Biochemist: The target is a bacterial DUF4258 domain-containing protein: MGSPEYVLTQHAREVLEKRGIPLEWIERALAFPETVEKDRVDPSLEHRLVRIPERGKVLRVVVNPKPHPMRVVTVFLDQRVVL

The starting antibody Fv is: VH: DVQLQESGPSLVKPSQTLSLTCSVTGDSVSSGRRSWIRKFPGNRLEYMGYVNSLGKTNYNPSLKSRISITRDTSKNQYYLDLNSVTTEDTATYYCANFFFDYWGQGTLVTVSA VL: DIVLTQSPATLSVTPGNSVSLSCRASQSVDRYLHWYQQKSHESPRLLIKAATQRVSGIPSRFSGSGSGTDFTLSINSVETEDFGMYFCQQLLSLPTTFGGGTKLEIK

Here is the predicted structure of the unmutated complex.
Amino acid sequence: MGSPEYVLTQHAREVLEKRGIPLEWIERALAFPETVEKDRVDPSLEHRLVRIPERGKVLRVVVNPKPHPMRVVTVFLDQRVVL
Amino acid sequence: DVQLQESGPSLVKPSQTLSLTCSVTGDSVSSGRRSWIRKFPGNRLEYMGYVNSLGKTNYNPSLKSRISITRDTSKNQYYLDLNSVTTEDTATYYCANFFFDYWGQGTLVTVSA
Amino acid sequence: DIVLTQSPATLSVTPGNSVSLSCRASQSVDRYLHWYQQKSHESPRLLIKAATQRVSGIPSRFSGSGSGTDFTLSINSVETEDFGMYFCQQLLSLPTTFGGGTKLEIK
Repeated sequence: MGSPEYVLTQHAREVLEKRGIPLEWIERALAFPETVEKDRVDPSLEHRLVRIPERGKVLRVVVNPKPHPMRVVTVFLDQRVVL
Repeated sequence: DVQLQESGPSLVKPSQTLSLTCSVTGDSVSSGRRSWIRKFPGNRLEYMGYVNSLGKTNYNPSLKSRISITRDTSKNQYYLDLNSVTTEDTATYYCANFFFDYWGQGTLVTVSA
Repeated sequence: DIVLTQSPATLSVTPGNSVSLSCRASQSVDRYLHWYQQKSHESPRLLIKAATQRVSGIPSRFSGSGSGTDFTLSINSVETEDFGMYFCQQLLSLPTTFGGGTKLEIK
């Protein structure tokens, strides 16, 4: 399975800037997710989770994987999750 | 399905600028990070830098004053410019995607007086 | 920069035997380590991503293990097409860096 190509929605770009999330962390989650979950409401979306060793936290990236390139919808550090 | 192909001169004189093109097919050049790597004689690999999906660059500090990576979305290409080359820049140059699972075929660039 | 030290520099093996190649990082890279094979006059070929995840299409005789600072690429029952150079790469810290390589050659 090759590396996914992706684009960010306008919302995802705004969230990255506002929250200071490096694009590199999103790319880790897209390439090396530790857990993948289906979105509870929208079946076209999935959540890719990865530990961020630099911060000791988990990054949650919400993506629509069906289109090519796949579409990153939003991202955040999820304080509730331990991997 | 993603393909990368390097093109450019195979011989460059010292003090000139080395300029290479990576042509991308099967995906958009802006759909992720686009990298340049080189391999010296003796099998040492060196990451040179990238341009990412937002157009921002990151360069290996060892090359920072000499390197520029750019892209042209209308041609679906990205580029390497390395200024003020010396014989120590003789290497095979590769373009690669952001997970390094797609590499171009490589192009040997010799820097010789 | 994170230095990756690969050992041995050269490994001679008779086909059919199994080998292990070592990559040691100067500081933890967690699981963000790739393994590559490169044969003469070819581009590097990604074998293992994220320390342990075999890339689709790579034969099952290749496996990766380790995390943190000590990593191993194992080749069970080496075949003649496996001879060549093997490199590790860390992707946790920029600039991403490569090991010096291990040459796998026929004994």

Structural biologist: The structures and binding effects are computed, not measured, and may be mistaken.

Biochemist: Numbering each chain sequentially, with H: for heavy, L: for light and no prefix for the target, what does H:leucine 54 to tryptophan do?

Structural biologist: This CDR-H2 leucine rests against the target's helical Arg13 and Leu23. The replacement is predicted to bind far worse than the starting design, our template. No reliable pose emerges; the indole is probably too bulky here.

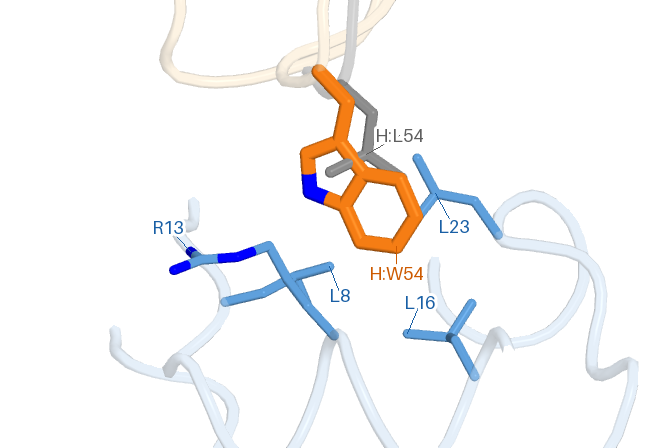
H:leucine 54 to tryptophan, overlaid on the template pose near Arg13 and Leu23, with the old side chain gray, the new orange and target residues blue. Here and below, any dashes link polar atoms that lie close in one sampled model; only those that persist from model to model count as bonds in the text.

Biochemist: What about H:phenylalanine 98 to serine with L:arginine 31 to asparagine?

Structural biologist: H:Phe98, in CDR-H3, packs against Pro4 and Tyr6. L:Arg31, in CDR-L1, salt-bridges Glu34 and hydrogen-bonds to the Phe32 backbone, though it lies near the like-charged Arg51. The pair ranks worse, with no trustworthy pose. Losing either the ring or the charge could explain it.

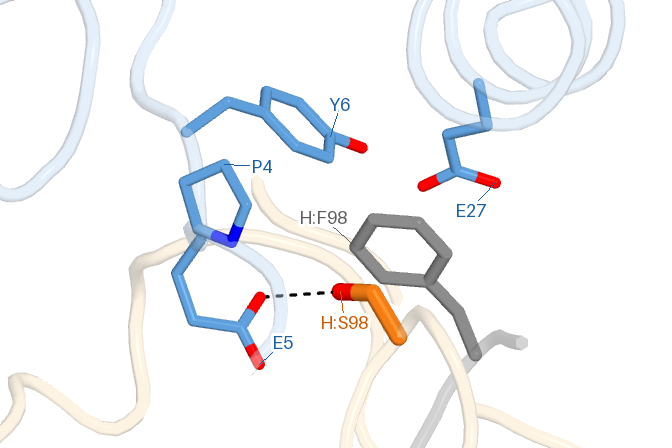
H:phenylalanine 98 to serine, near Pro4, Tyr6 and Glu27.

Biochemist: And H:serine 53 to leucine with H:phenylalanine 98 to tyrosine?

Structural biologist: H:Ser53, in CDR-H2, touches and hydrogen-bonds to Tyr6, which H:Phe98 also meets. Predicted binding is stronger, and this becomes the template. H:Leu53 reaches Tyr6, Leu8 and Leu23, while H:Tyr98 hydrogen-bonds to the Pro4 backbone and touches Glu5, Tyr6 and Glu27. Covering a hydrophobic patch plausibly helps, but the replacements share the credit.

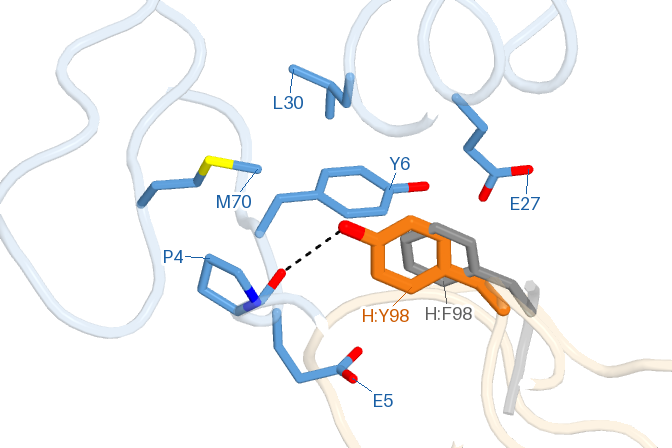
H:phenylalanine 98 to tyrosine, near Pro4, Glu5, Tyr6 and Glu27.

Biochemist: How about H:arginine 33 to lysine with H:tyrosine 98 to tryptophan?

Structural biologist: H:Arg33, in CDR-H1, salt-bridges the helical Glu27, and H:Tyr98 has the contacts just described. The ranking is about the same, so the template stays. Lysine keeps the salt bridge, and tryptophan keeps the Pro4 bond while reaching Ser3 and Ala31. Both seem to preserve the existing chemistry.

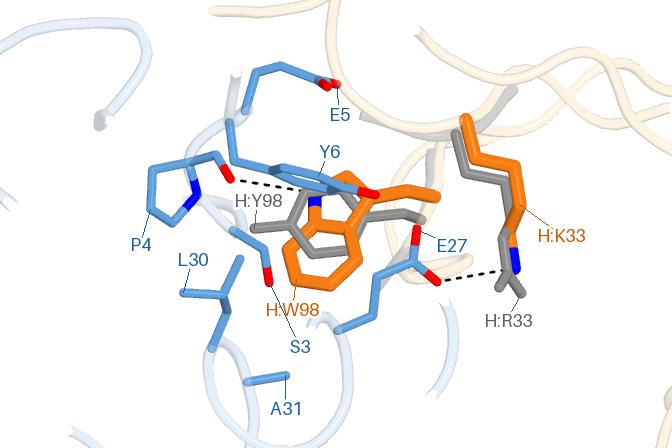
H:tyrosine 98 to tryptophan and H:arginine 33 to lysine, near Pro4, Tyr6, Glu27 and Ala31.

Biochemist: What happens with L:alanine 50 to tyrosine?

Structural biologist: This CDR-L2 alanine lies against Phe32, in a target loop. The variant ranks far worse and cannot be placed with confidence. L:Tyr32, L:His34 and L:Lys49 also surround that ring, so there is probably no room for another.

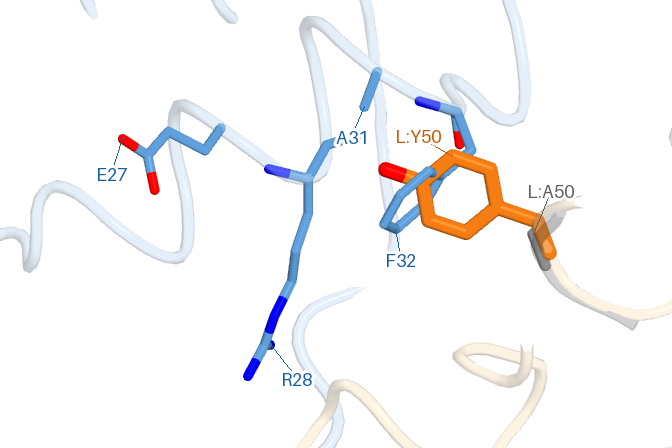
L:alanine 50 to tyrosine, overlaid on the template pose near Ala31 and Phe32.

Biochemist: And H:leucine 53 to isoleucine?

Structural biologist: The leucine contacts Tyr6, Leu8 and Leu23. Isoleucine is predicted to bind far better and joins the template. It keeps Tyr6 and Leu8 but leaves Leu23, and the backbone hydrogen bond with Tyr6 shifts from H:Gly32 to H:Ser31. Its branched shape may fit the target's strand better, though the contacts alone don't explain so large a gain.

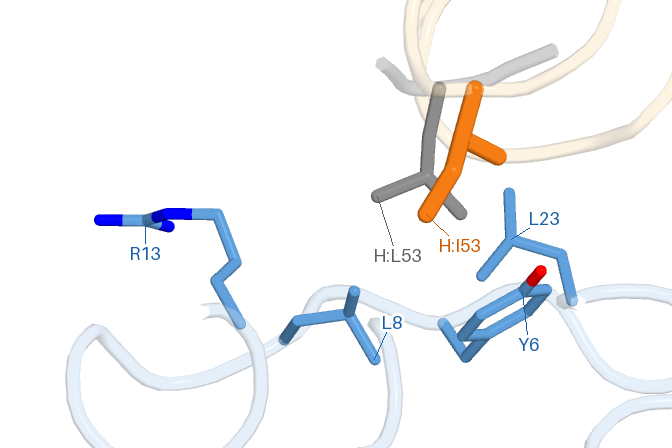
H:leucine 53 to isoleucine, near Tyr6, Leu8 and Leu23.

Biochemist: What does H:serine 31 to asparagine do?

Structural biologist: Besides pairing with the Tyr6 backbone, this CDR-H1 serine touches Pro69. Predicted binding is essentially unchanged, and serine stays. Asparagine keeps both interactions, and its amide apparently adds nothing useful.

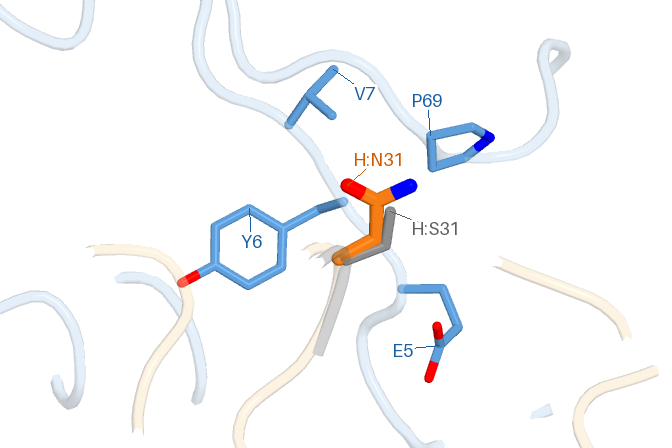
H:serine 31 to asparagine, near Glu5, Tyr6 and Pro69.

Biochemist: What about H:phenylalanine 99 to tyrosine?

Structural biologist: This CDR-H3 ring sits against Ser3, Glu27, Ala31 and Phe32. The replacement ranks level with the template and isn't kept. Tyrosine covers much the same surface, trading Ala31 for Pro4, so the hydroxyl seems merely tolerated.

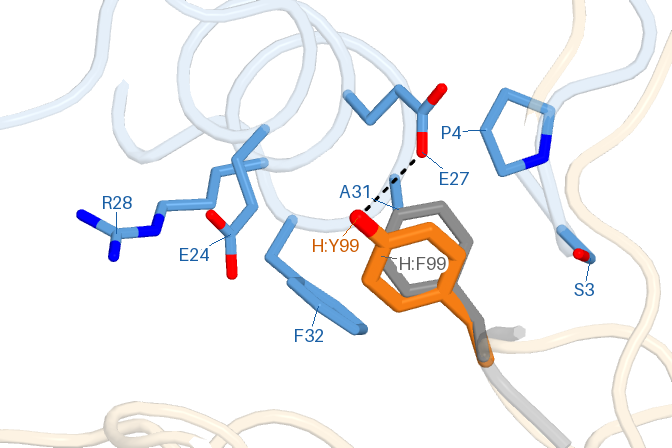
H:phenylalanine 99 to tyrosine, near Ser3, Pro4, Glu27 and Phe32.

Biochemist: And H:aspartate 101 to glutamine?

Structural biologist: The aspartate, also in CDR-H3, touches Gly2 and Ser3 and hydrogen-bonds to the Ser3 backbone. Predicted binding is weaker. Glutamine only grazes the target's N-terminus, perhaps leaving its polar amide without a good partner.

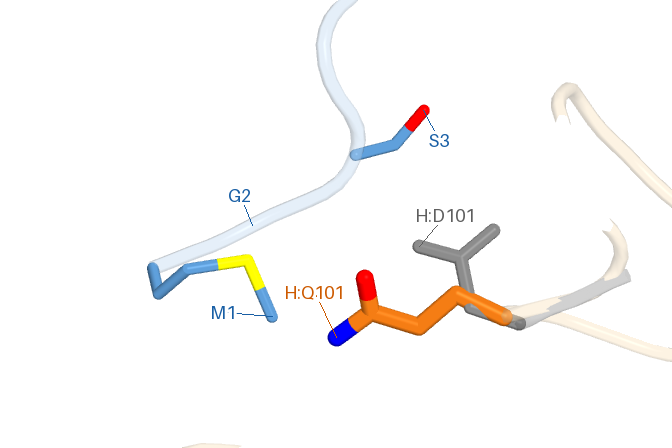
H:aspartate 101 to glutamine, near Met1, Gly2 and Ser3.

Biochemist: How does H:glycine 32 to aspartate fare?

Structural biologist: This CDR-H1 glycine just brushes Glu5. The variant is predicted to bind far worse. Aspartate hydrogen-bonds to Ser3, but H:Asp27 loses His68 and H:Val2 loses Glu5. An acid near Glu5 may be repelled, or the loop may need glycine's flexibility.

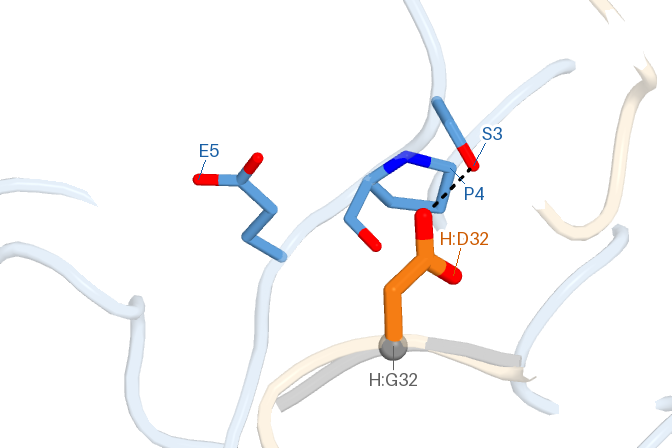
H:glycine 32 to aspartate, near Ser3, Pro4 and Glu5.

Biochemist: What about H:aspartate 101 to leucine?

Structural biologist: The aspartate again starts against Gly2, bonded to the Ser3 backbone. Leucine ranks about equally, so the template stands. It packs against Pro4, while H:Tyr98 gains Tyr6 and Glu27. Nonpolar contact may make up for the lost hydrogen bond, which glutamine apparently cannot do.

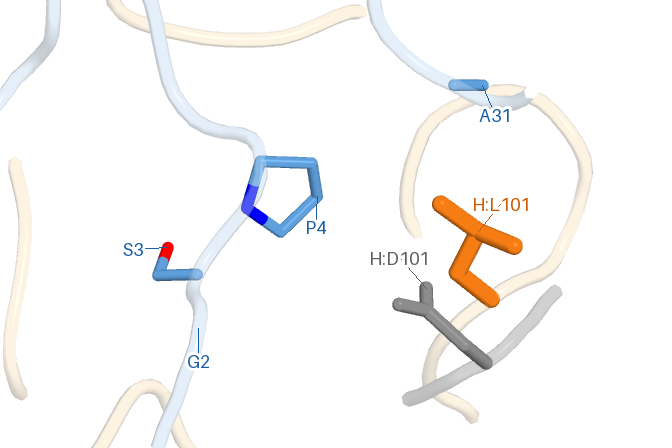
H:aspartate 101 to leucine, near Ser3 and Pro4.

Biochemist: And H:phenylalanine 99 to glycine?

Structural biologist: That removes the ring touching Ser3, Glu27, Ala31 and Phe32. Predicted binding hardly changes, and phenylalanine stays. Glycine makes almost no contact, but H:Tyr98 now meets Glu27, Ala31 and Phe32, so the neighbouring ring seems to stand in.

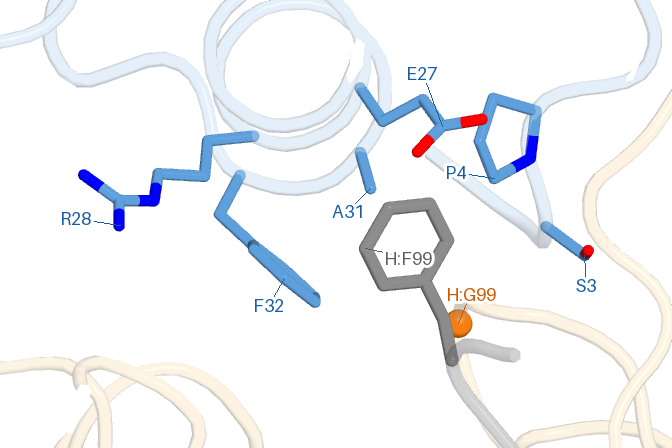
H:phenylalanine 99 to glycine, near Glu27, Ala31 and Phe32.

Biochemist: What of H:arginine 33 to glycine with H:phenylalanine 99 to tyrosine?

Structural biologist: The arginine salt-bridges Glu27, and the phenylalanine spans Ser3, Glu27, Ala31 and Phe32. The pair ranks about the same and isn't adopted. The salt bridge disappears, while H:Tyr99 hydrogen-bonds to Ser3 and the Arg28 backbone, and H:Tyr50 to Glu24. Since H:Tyr99 alone is neutral, the bridge looks dispensable, at least alongside these new bonds.

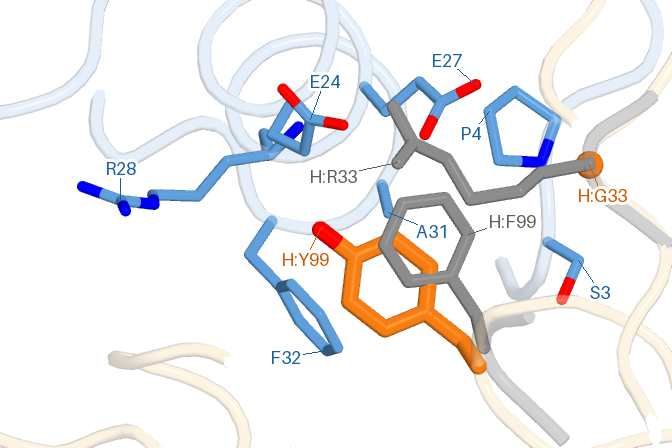
H:phenylalanine 99 to tyrosine and H:arginine 33 to glycine, near Ser3, Glu24, Glu27 and Arg28.

Biochemist: And H:serine 31 to threonine?

Structural biologist: The serine pairs with the Tyr6 backbone and touches Pro69. Threonine is predicted to bind better and enters the template. It keeps both contacts and adds a hydrogen bond to Glu5. Serine makes that bond in some neutral variants too, so threonine's branching may matter, perhaps by steadying the backbone pairing.

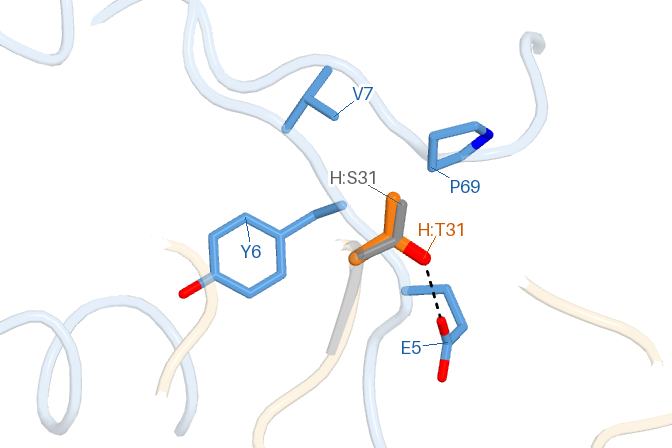
H:serine 31 to threonine, near Glu5, Tyr6 and Pro69.

Biochemist: What about H:isoleucine 53 to serine with H:aspartate 101 to serine?

Structural biologist: The isoleucine covers Tyr6 and Leu8, and the aspartate touches Gly2 and hydrogen-bonds to Ser3. Predicted binding is much weaker. H:Ser53 hydrogen-bonds to Tyr6 but leaves Leu8, H:Ser101 scarcely reaches Ser3, and H:Thr31 loses its bonds to Glu5 and Tyr6. Uncovering the hydrophobic patch is a likely cost, though either replacement could contribute.

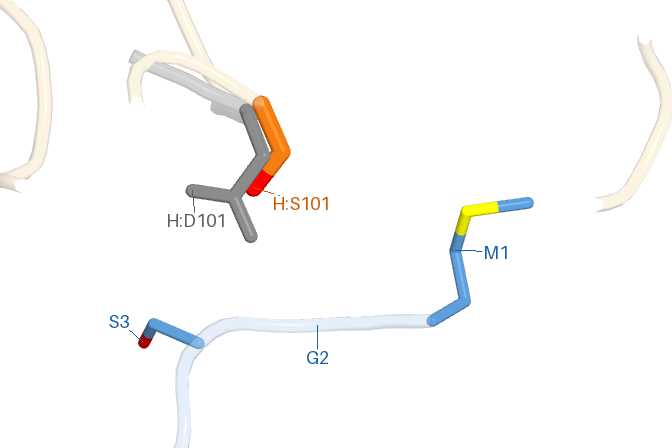
H:aspartate 101 to serine, near Gly2 and Ser3.

Biochemist: How does L:arginine 31 to tryptophan do?

Structural biologist: The arginine salt-bridges Glu34 and bonds to the Phe32 backbone, close to Arg51. The replacement ranks worse. Tryptophan lies against Glu34 and Arg51 without either polar interaction, and L:Asp30 loses its salt bridge to Arg51. This charged patch seems to favor complementary charges over bulk.

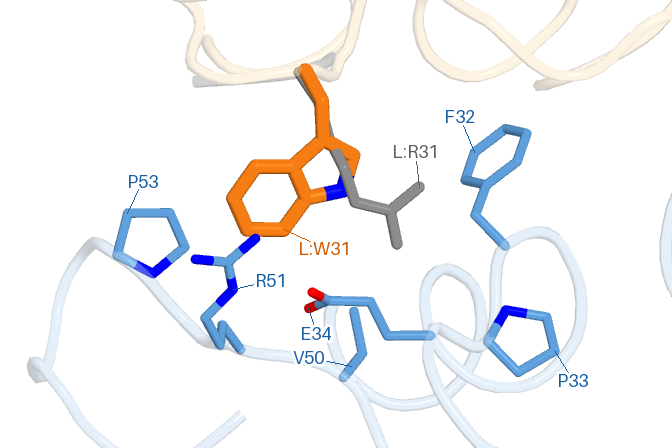
L:arginine 31 to tryptophan, near Phe32, Glu34 and Arg51.

Biochemist: And H:isoleucine 53 to aspartate?

Structural biologist: The isoleucine sits on Tyr6 and Leu8. Aspartate is predicted to bind far worse, and no dependable pose results. Burying a carboxylate against these side chains probably costs too much in lost hydration.

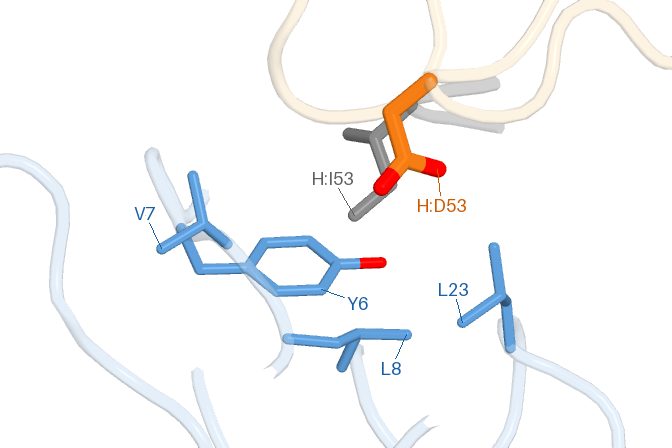
H:isoleucine 53 to aspartate, overlaid on the template pose near Tyr6, Leu8 and Leu23.

Biochemist: What about H:phenylalanine 99 to asparagine?

Structural biologist: In this template the ring contacts Ser3, Pro4, Glu27, Ala31 and Phe32. The variant ranks far worse. Asparagine hydrogen-bonds to Ser3 but gives up the packing, and H:Asp101 loses a bond to Ser3. Because glycine is tolerated in the previous template, ring loss alone is an unlikely explanation. The amide may sit badly on this partly nonpolar surface and keep H:Tyr98 from filling in.

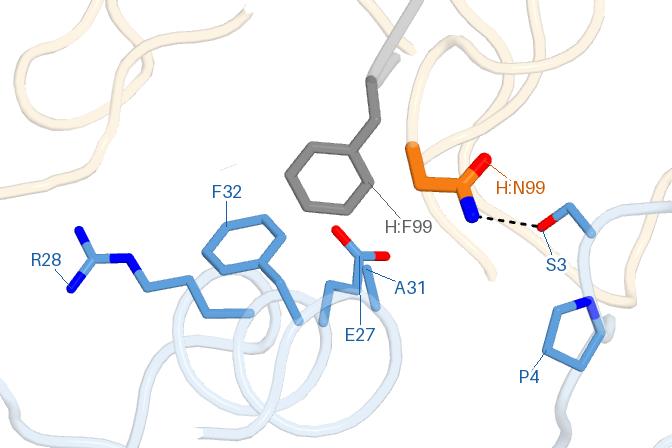
H:phenylalanine 99 to asparagine, near Ser3, Ala31 and Phe32.

Biochemist: Which design is best overall?

Structural biologist: The one with H:Thr31, H:Ile53 and H:Tyr98, which is predicted to bind far better than the start: VH: DVQLQESGPSLVKPSQTLSLTCSVTGDSVSTGRRSWIRKFPGNRLEYMGYVNILGKTNYNPSLKSRISITRDTSKNQYYLDLNSVTTEDTATYYCANYFFDYWGQGTLVTVSA VL: DIVLTQSPATLSVTPGNSVSLSCRASQSVDRYLHWYQQKSHESPRLLIKAATQRVSGIPSRFSGSGSGTDFTLSINSVETEDFGMYFCQQLLSLPTTFGGGTKLEIK

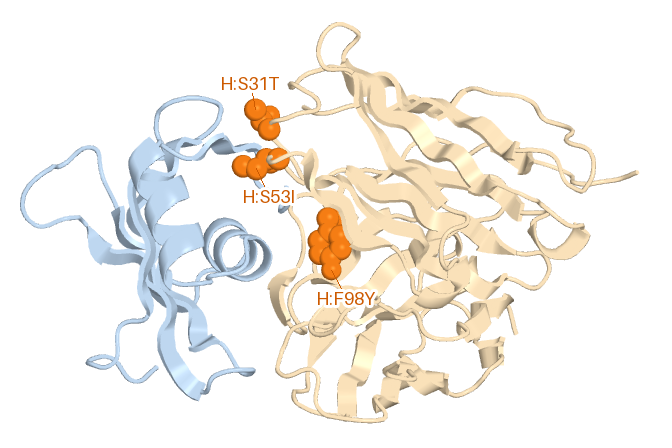
The final complex, target pale blue and binder pale orange, with side chains that differ from the start as orange spheres.

Biochemist: So what does this target want from a binder?

Structural biologist: Along its N-terminal strand, the predictions favor a branched hydrophobe, H:Ile53, on Tyr6 and Leu8, and H:Thr31 pairing with the Tyr6 backbone while bonding to Glu5. Around Phe32 they favor close packing, with a small L:Ala50, and beside it the complementary charges of L:Arg31 at Glu34 and L:Asp30 at Arg51.

CDR-H3 is more forgiving. An aromatic at H:98 appears suitable, though its benefit is never isolated and it makes no clear contact in the final model. H:99 accepts phenylalanine, tyrosine or glycine, and H:101 aspartate or leucine. The predictions disfavor large rings at H:54, L:31 and L:50, aspartate at H:32 or H:53, and amide side chains at H:99 or H:101.